The site on this target, a CheW-like domain-containing protein from Candidatus Manganitrophaceae bacterium, posed a problem of mixed chemistry. Hydrophobic side chains lay beside carboxylates, basic groups and accessible backbone, so a binder had to cover nonpolar surface without leaving the neighbouring polar groups unpaired. The candidate was a 66-residue minibinder. All structures and binding outcomes described here came from computational prediction, and none from measurement.

Target sequence: MIFVTFSLNGIHYALDIVCVEEVIPLPEITPVENLPLSFRGMINLRGFSLPIMDLRTRLGLEPRPDALETDIIVIKMGQQLTGLIVDKVLEVCEINDEQRLPPPKVSDYIETPYITGVAQLGMAFVFIMQLDQILNLEKKKTFANLDFKMSER

Starting binder: MRIAIIRATAPDGRTRLYFHKITSDSESEKARIENRRLRILLEILAVRFERATVRFGGRRVTFRFR

In silico complex, binder last:
């Protein structure tokens, strides 16, 4: 399977490439009131309005200031586009089933339902992430209820 | 600042445009980051599109993903 890898606070993660639409540099984000804390606001991408989630905040990681290398991974789940702020997108790589190990058990008090496995890529370990667990936990507002401008093309 | 225009073409003939900023100083850290983003974008596009044409500075390069 082919994955897009990225970093959050020095730790490497992987997303299935089939759910990734593109990677863009961090643009100006339009703040929106009453969004969950993990959301930073909205952007307009080629006429589409999409919400932007800070994946560091969503996972309870230390905040990082925006930097030159800060990326947004644009994902599509069903018909919904979402932007994920990450520290840096690293590469596109293949991870075979033989390279994939069960997710580590850190402790009885730490649950990571969004981590489905781990792989060794060279000298680094990469945590394989399942996005639907992450997105479903953010149900404060649906995209259908926000006043978005949708444009043709 | 300069902009690369990327036209991705799907097997059904549908097209999509992408715009990619490129810094003139090719040796800077900013340029290295931009080049990484472009490479990653092209690999992502290879999943859904059969080819992409990149236009930059009067030059044109076509990548065929098959």
């Amino acid at each position: 399977m082919i994955f897009v890898t990225f970093s959050l606070n020095g730790i490497h993660y992987a997303l299935d490439i089939v759910c990734v639409e593109e990677v863009i540099p961090l643009p100006e984000i339009t703040p929106v009131e009453n969004l969950p804390l993990s959301f930073r606001g909205m952007i307009n991408l080629r006429g589409f309005s999409l919400p932007i989630m800070d994946l560091r905040t969503r996972l309870g990681l230390e905040p990082r200031p925006d930097a030159l290398e800060t990326d947004i991974i644009v994902i599509k789940m069903g018909q919904q586009l979402t932007g994920l702020i990450v520290d840096k997108v690293l590469e596109v790589c293949e991870i075979n089933d033989e390279q994939r190990l069960p997710p580590p058990k850190v402790s009885d008090y730490i649950e990571t339902p969004y981590i489905t496995g781990v792989a060794q890529l060279g000298m680094a370990f990469v945590f394989i992430m399942q996005l639907d667990q992450i997105l479903n936990l953010e149900k404060k507002k649906t995209f259908a209820n926000l006043d978005f401008k949708m444009s043709e093309r | 600042m300069r902009i690369a225009i990327i036209r991705a073409t799907a097997p059904d003939g549908r097209t999509r445009l992408y715009f990619h900023k490129i810094t003139s100083d090719s040796e800077s850290e900013k340029a290295r980051i931009e080049n990484r983003r472009l490479r990653i974008l092209l690999e992502i596009l290879a999943v859904r599109f059969e080819r992409a044409t990149v236009r930059f500075g009067g030059r044109r390069v076509t990548f065929r993903f098959r």

In the starting model, the binder's first helix ran from the target loop at Leu68 and Glu69 to a hydrophobic patch around target Val4, Ile17 and Val20. Its second strand faced target Glu21, Glu22 and Arg46. Each variant was made from, and compared with, the best design up to that point, called the parent.

## Variant 1: positions 41 and 44

Where Leu41→Glu and Ile44→Val were made in the helix, predicted affinity slipped. Leu41 had rested against target Glu22, and Ile44 against target Val4, Ile17, Val20 and Glu22. The variant could not be placed reliably on the target. A carboxylate beside Glu22 may have been repelled, and valine may have underfilled the hydrophobic patch.

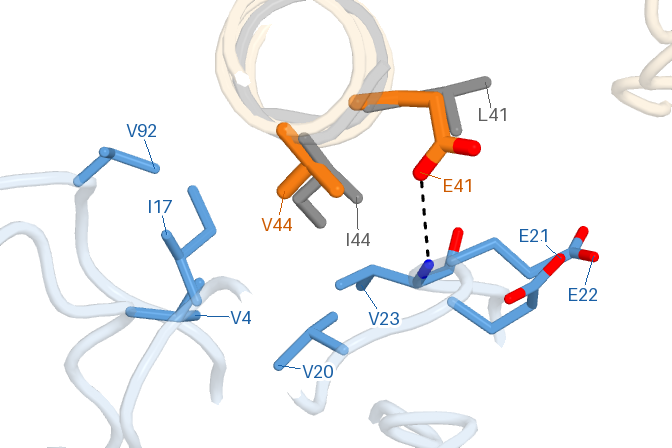
Ile44→Val and Leu41→Glu near target Val4, Ile17, Val20 and Glu22, with old side chains in gray, new ones in orange and target residues in blue. Here and below, any dashes link polar atoms that lie close in one sampled model; only those that persist from model to model count as bonds in the text.

## Variant 2: positions 17, 33 and 37

The effect of Leu17→Gln in the strand, with Ile33→Trp and Arg37→Tyr in the helix, was predicted to be weaker binding. Leu17 had only grazed target Arg46, while Ile33 had lain against target Leu68 and Glu69. Arg37 had contacted target Pro25, formed a salt bridge with Asp71 and hydrogen-bonded to the Leu68 and Thr70 backbone. No dependable complex emerged, perhaps because tyrosine could not reproduce that charged network.

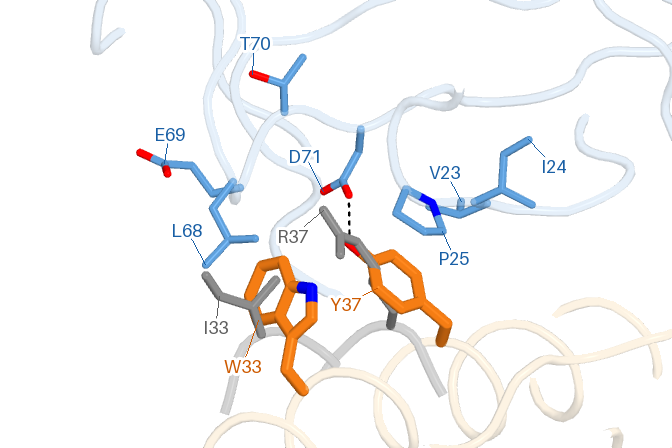
Arg37→Tyr and Ile33→Trp beside target Pro25, Leu68, Glu69, Thr70 and Asp71.

## Variant 3: positions 16, 36 and 37

The modelled interface after Arg16→Asn, Arg36→Tyr and Arg37→His was plausibly less stable. Strand residue Arg16 had paired with target Glu21, and both helix arginines with target Asp71. The binding mode became uncertain, as might follow from withdrawing so much positive charge from an acidic surface.

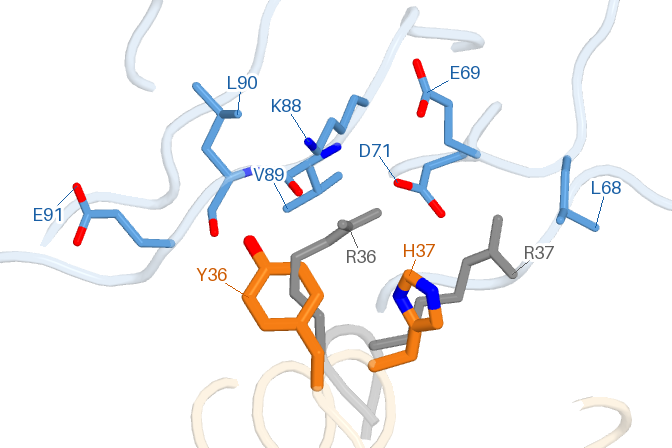
Arg37→His and Arg36→Tyr, superimposed on the parent's pose, near target Asp71, Lys88 and Val89.

## Variant 4: positions 17 and 18

Engineered into the parent's strand, Leu17→Asp and Tyr18→Lys tightened predicted binding. Tyr18 had leaned on target Glu22 and Arg46, whereas Lys18 formed salt bridges with both Glu21 and Glu22, despite the nearby positive charge of Arg46. Asp17, like the leucine, only brushed Arg46. Binder Phe19 gained contact with that arginine, while Ile44 lost target Val4 and Arg48 lost its hydrogen bond to target Val20.

The new charge pairing was the likeliest explanation, although neither mutation was tested alone. Both were carried forward.

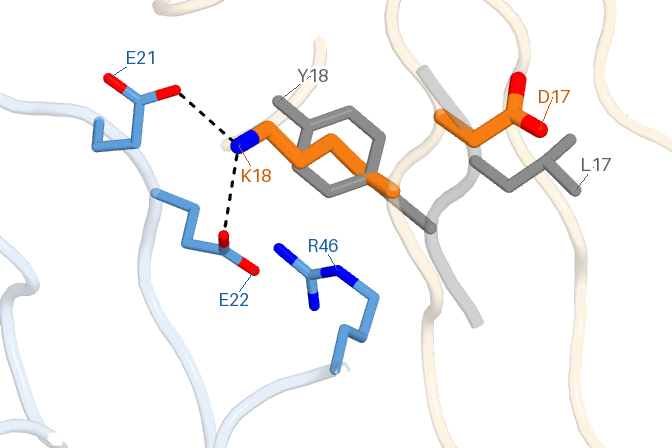
Tyr18→Lys and Leu17→Asp facing target Glu21, Glu22 and Arg46.

## Variant 5: positions 29, 30 and 36

When Glu29→Trp, Lys30→Ile and Arg36→Val were applied to the helix, predicted binding went down sharply. Glu29 had sat near the like charge of target Glu69, and Lys30 against target Leu68. Arg36 had bridged to target Asp71, lain along Lys88 and hydrogen-bonded to the Val89 backbone. The variant found no convincing pose; losing Arg36's reach and polar bonds may have outweighed any relief from repulsion.

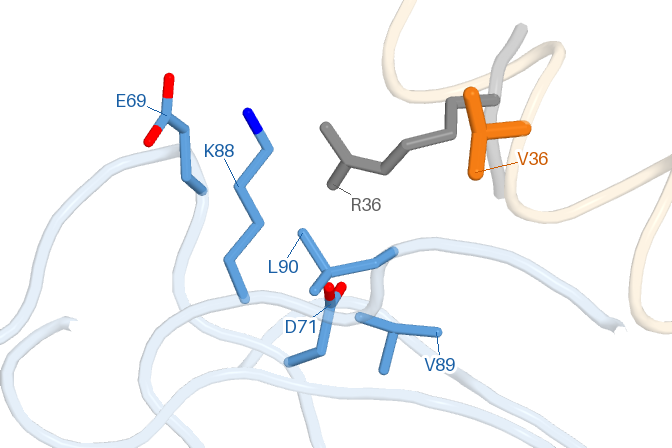
Arg36→Val near target Asp71, Lys88 and Val89.

## Variant 6: positions 17 and 48

With Asp17→Ser and Arg48→Leu in place, computed affinity fell steeply. Asp17 had contributed little direct contact, but helix residue Arg48 had hydrogen-bonded to the backbone of target Val18. A leucine side chain cannot donate such a bond, which may explain why the complex was no longer well defined.

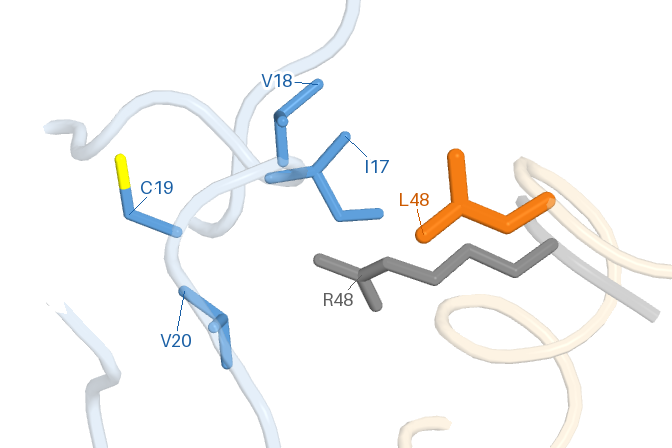
Arg48→Leu beside target Ile17, Val18, Cys19 and Val20.

## Variant 7: positions 18, 37 and 43

Together, Lys18→Tyr, Arg37→Tyr and Glu43→His were predicted to give much weaker binding. The first two removed the cations paired with target Glu21, Glu22 and Asp71, and the third altered a helix contact with target Val92. No trustworthy pose remained, plausibly because separate acidic regions lost their partners together.

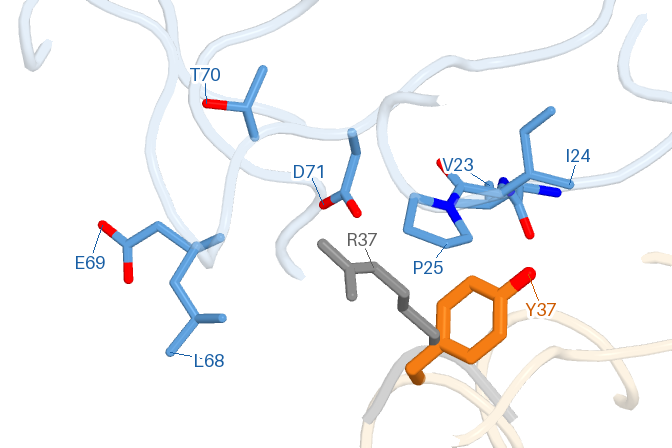
Arg37→Tyr, overlaid on the parent's pose, near target Pro25, Leu68, Thr70 and Asp71.

## Variant 8: positions 17, 19 and 41

After Asp17→Pro, Phe19→Met and Leu41→Ile, the predicted interface was far less stable. Asp17 and Phe19 had adjoined target Arg46, and Leu41 target Glu22. The variant's placement was unresolved. Proline, lacking a backbone amide hydrogen, may have distorted the strand, and β-branched isoleucine may have fitted the helix site poorly.

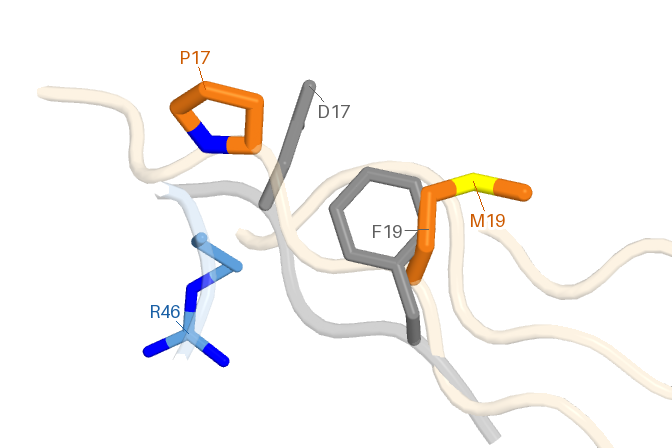
Phe19→Met and Asp17→Pro next to target Arg46.

## Variant 9: positions 37 and 44

Introduced into the parent, Arg37→His and Ile44→Thr greatly loosened modelled binding and left no credible docking arrangement. Histidine, short and mostly neutral, was probably a poor substitute in Arg37's bonds to target Asp71 and the adjacent backbone. Threonine brought a hydroxyl to where Ile44 had covered target Ile17 and Val20. Either could have been responsible.

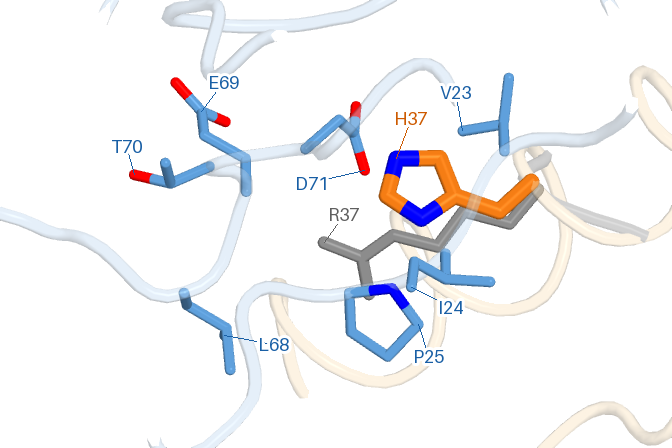
Arg37→His, placed on the parent's pose, near target Pro25, Leu68, Thr70 and Asp71.

## Variant 10: positions 16, 41 and 48

When Arg16→Met, Leu41→Gln and Arg48→Met were applied, predicted binding dropped markedly. The parent residues had supplied, respectively, a salt bridge to target Glu21, packing against Glu22 and a hydrogen bond to the Val18 backbone. The modelled position was unreliable. Methionine at 48 kept much of arginine's length without its donor groups, again suggesting a need for polar bonding there.

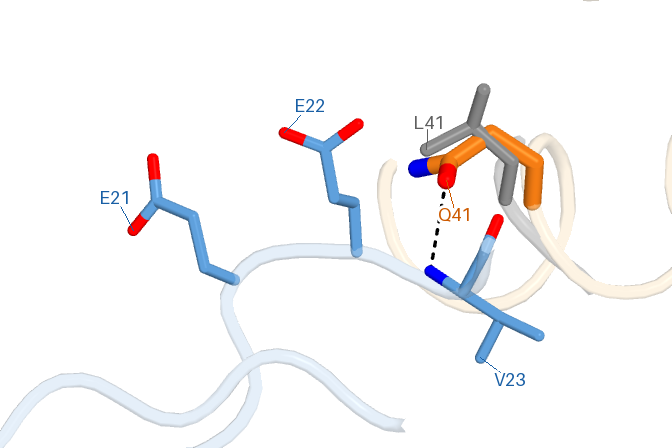
Leu41→Gln beside target Glu21, Glu22 and Val23.

## Variant 11: positions 30, 33 and 41

Where Lys30→Met, Ile33→Tyr and Leu41→His were made, expected affinity declined severely. Lys30 and Ile33 had met the target loop at Leu68, and Leu41 had covered target Glu22. No clear binding mode was found. Rings may have fitted badly where aliphatic side chains had sat, though the contacts did not establish a cause.

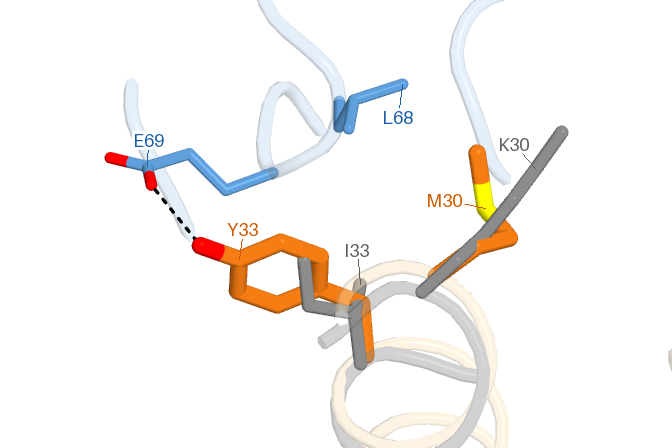
Ile33→Tyr and Lys30→Met against target Leu68 and Glu69.

## Variant 12: positions 17, 18 and 43

The effect of Asp17→Glu, Lys18→Trp and Glu43→Gln was predicted to be far weaker binding. The changes at 17, near target Arg46, and 43, against target Val92, were chemically modest. Tryptophan, however, could not replace Lys18's salt bridges to target Glu21 and Glu22, making it the leading suspect for the loss of a defined pose.

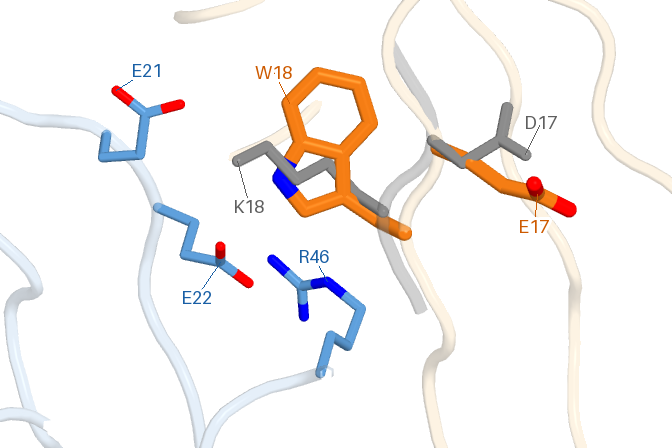
Lys18→Trp and Asp17→Glu, superimposed on the parent's pose, with target Glu21, Glu22 and Arg46.

## Variant 13: positions 33, 37 and 47

The computed interface after Ile33→Val, Arg37→Leu and Val47→Ala was much less stable. Two mutations shortened helix side chains that had touched target Leu68 and Glu69 (Ile33) or target Ile17 (Val47), and leucine removed Arg37's capacity to pair with target Asp71. Reduced packing and lost polar bonds could both explain why the variant never settled convincingly on the target.

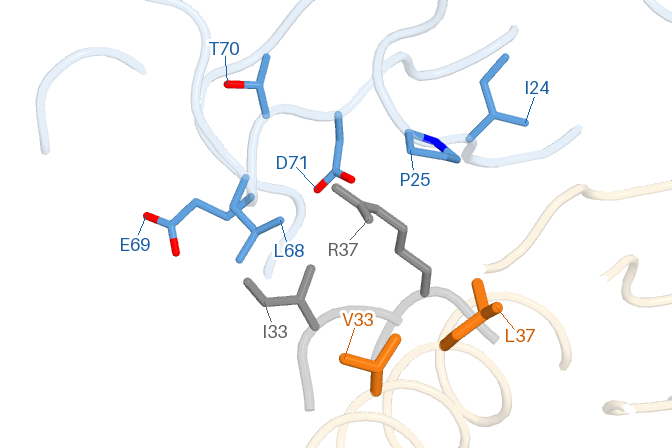
Arg37→Leu and Ile33→Val, overlaid on the parent's pose, near target Pro25, Leu68, Glu69 and Asp71.

## Variant 14: positions 16, 19 and 48

Engineered into the parent, Arg16→Ser, Phe19→Glu and Arg48→Lys strengthened predicted binding. Arg48 had bonded only to the backbone of target Val18; Lys48 bonded to that of Ile17, Val18 and Val20 and also rested against Val18. Nearby, binder Ile44 regained target Val4, and Val47 reached target Ile2. Glu19 kept the contact with target Arg46, now with a complementary charge.

Ser16 made no lasting contact, so the former salt bridge to target Glu21 was dispensable in this setting. The compact ammonium group of lysine may have suited the backbone carbonyls better than guanidinium, but its share was not isolated. All three mutations were carried forward.

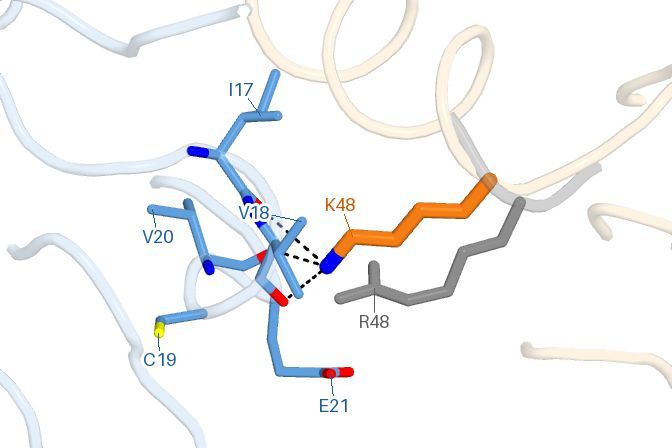
Arg48→Lys beside target Ile17, Val18, Val20 and Glu21.

## Variant 15: positions 29, 43 and 48

When Glu29→Gln, Glu43→Arg and Lys48→Leu were applied, modelled binding went down substantially. Glutamine removed a like charge near target Glu69, arginine reversed the charge beside target Val92, and leucine removed the group that had bonded to the backbone of target Ile17, Val18 and Val20. The pose became doubtful, as with every nonpolar replacement at 48.

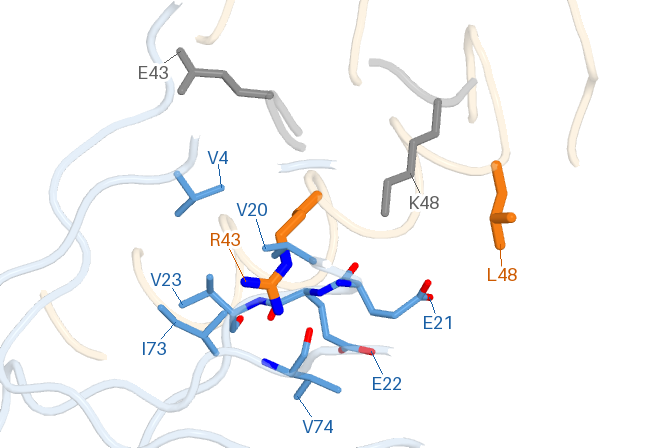
Lys48→Leu and Glu43→Arg, placed on the parent's pose, with target Val4, Val20, Glu21 and Glu22.

## Variant 16: positions 22, 38 and 43

Where Ile22→Val, Leu38→Phe and Glu43→Asp were made, predicted affinity climbed. Neither strand position 22 nor helix position 38 touched the target consistently, before or after. Asp43 kept the contact with target Val92, and binder Lys30 lost its contact with target Leu68. These contacts did not explain the gain, and all three mutations were retained.

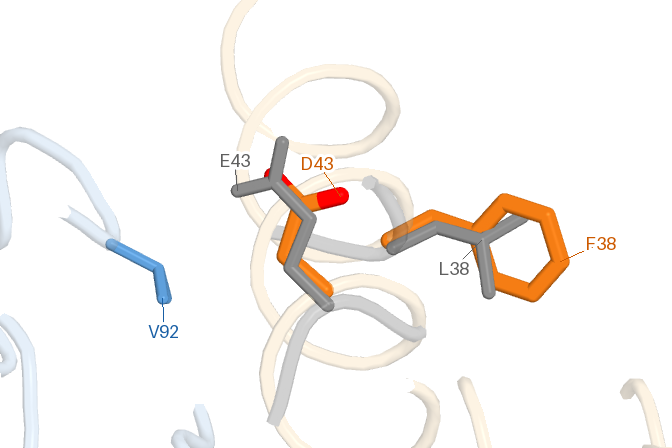
Glu43→Asp and Leu38→Phe, shown with target Val92.

## The resulting design

Variant 16, which incorporated the mutations of variants 4 and 14, was the best overall. It had a confidently modelled interface and was predicted to bind far better than the starting design.

Final binder: MRIAIIRATAPDGRTSDKEHKVTSDSESEKARIENRRFRILLDILAVKFERATVRFGGRRVTFRFR

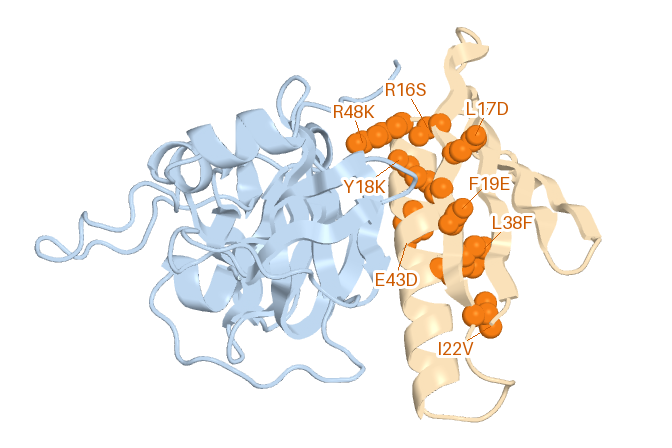
The final complex, with the target in pale blue, the binder in pale orange and side chains that differ from the start as orange spheres.

Because mutations always came in groups, the preferences at single positions remained inferences. The predictions favored cationic hydrogen-bond donors at the polar sites: Lys18 for target Glu21 and Glu22, Arg37 for target Asp71 and its neighbouring backbone, Arg36 for the target Val89 backbone, and Lys48 for the backbone of target Ile17, Val18 and Val20.

Between these, they favored aliphatic packing, with Ile33 on target Leu68, Ile40 on Val89, Leu41 on Glu22, and Ile44 and Val47 on the patch formed by target Ile2, Val4 and Ile17. Acidic residues suited binder positions 17 and 19, near target Arg46, and position 43, beside target Val92.

The changes to avoid, according to the predictions, were uncharged replacements at 18, 36, 37 or 48, aromatic rings at 33, polar groups at 41, and smaller side chains at 44.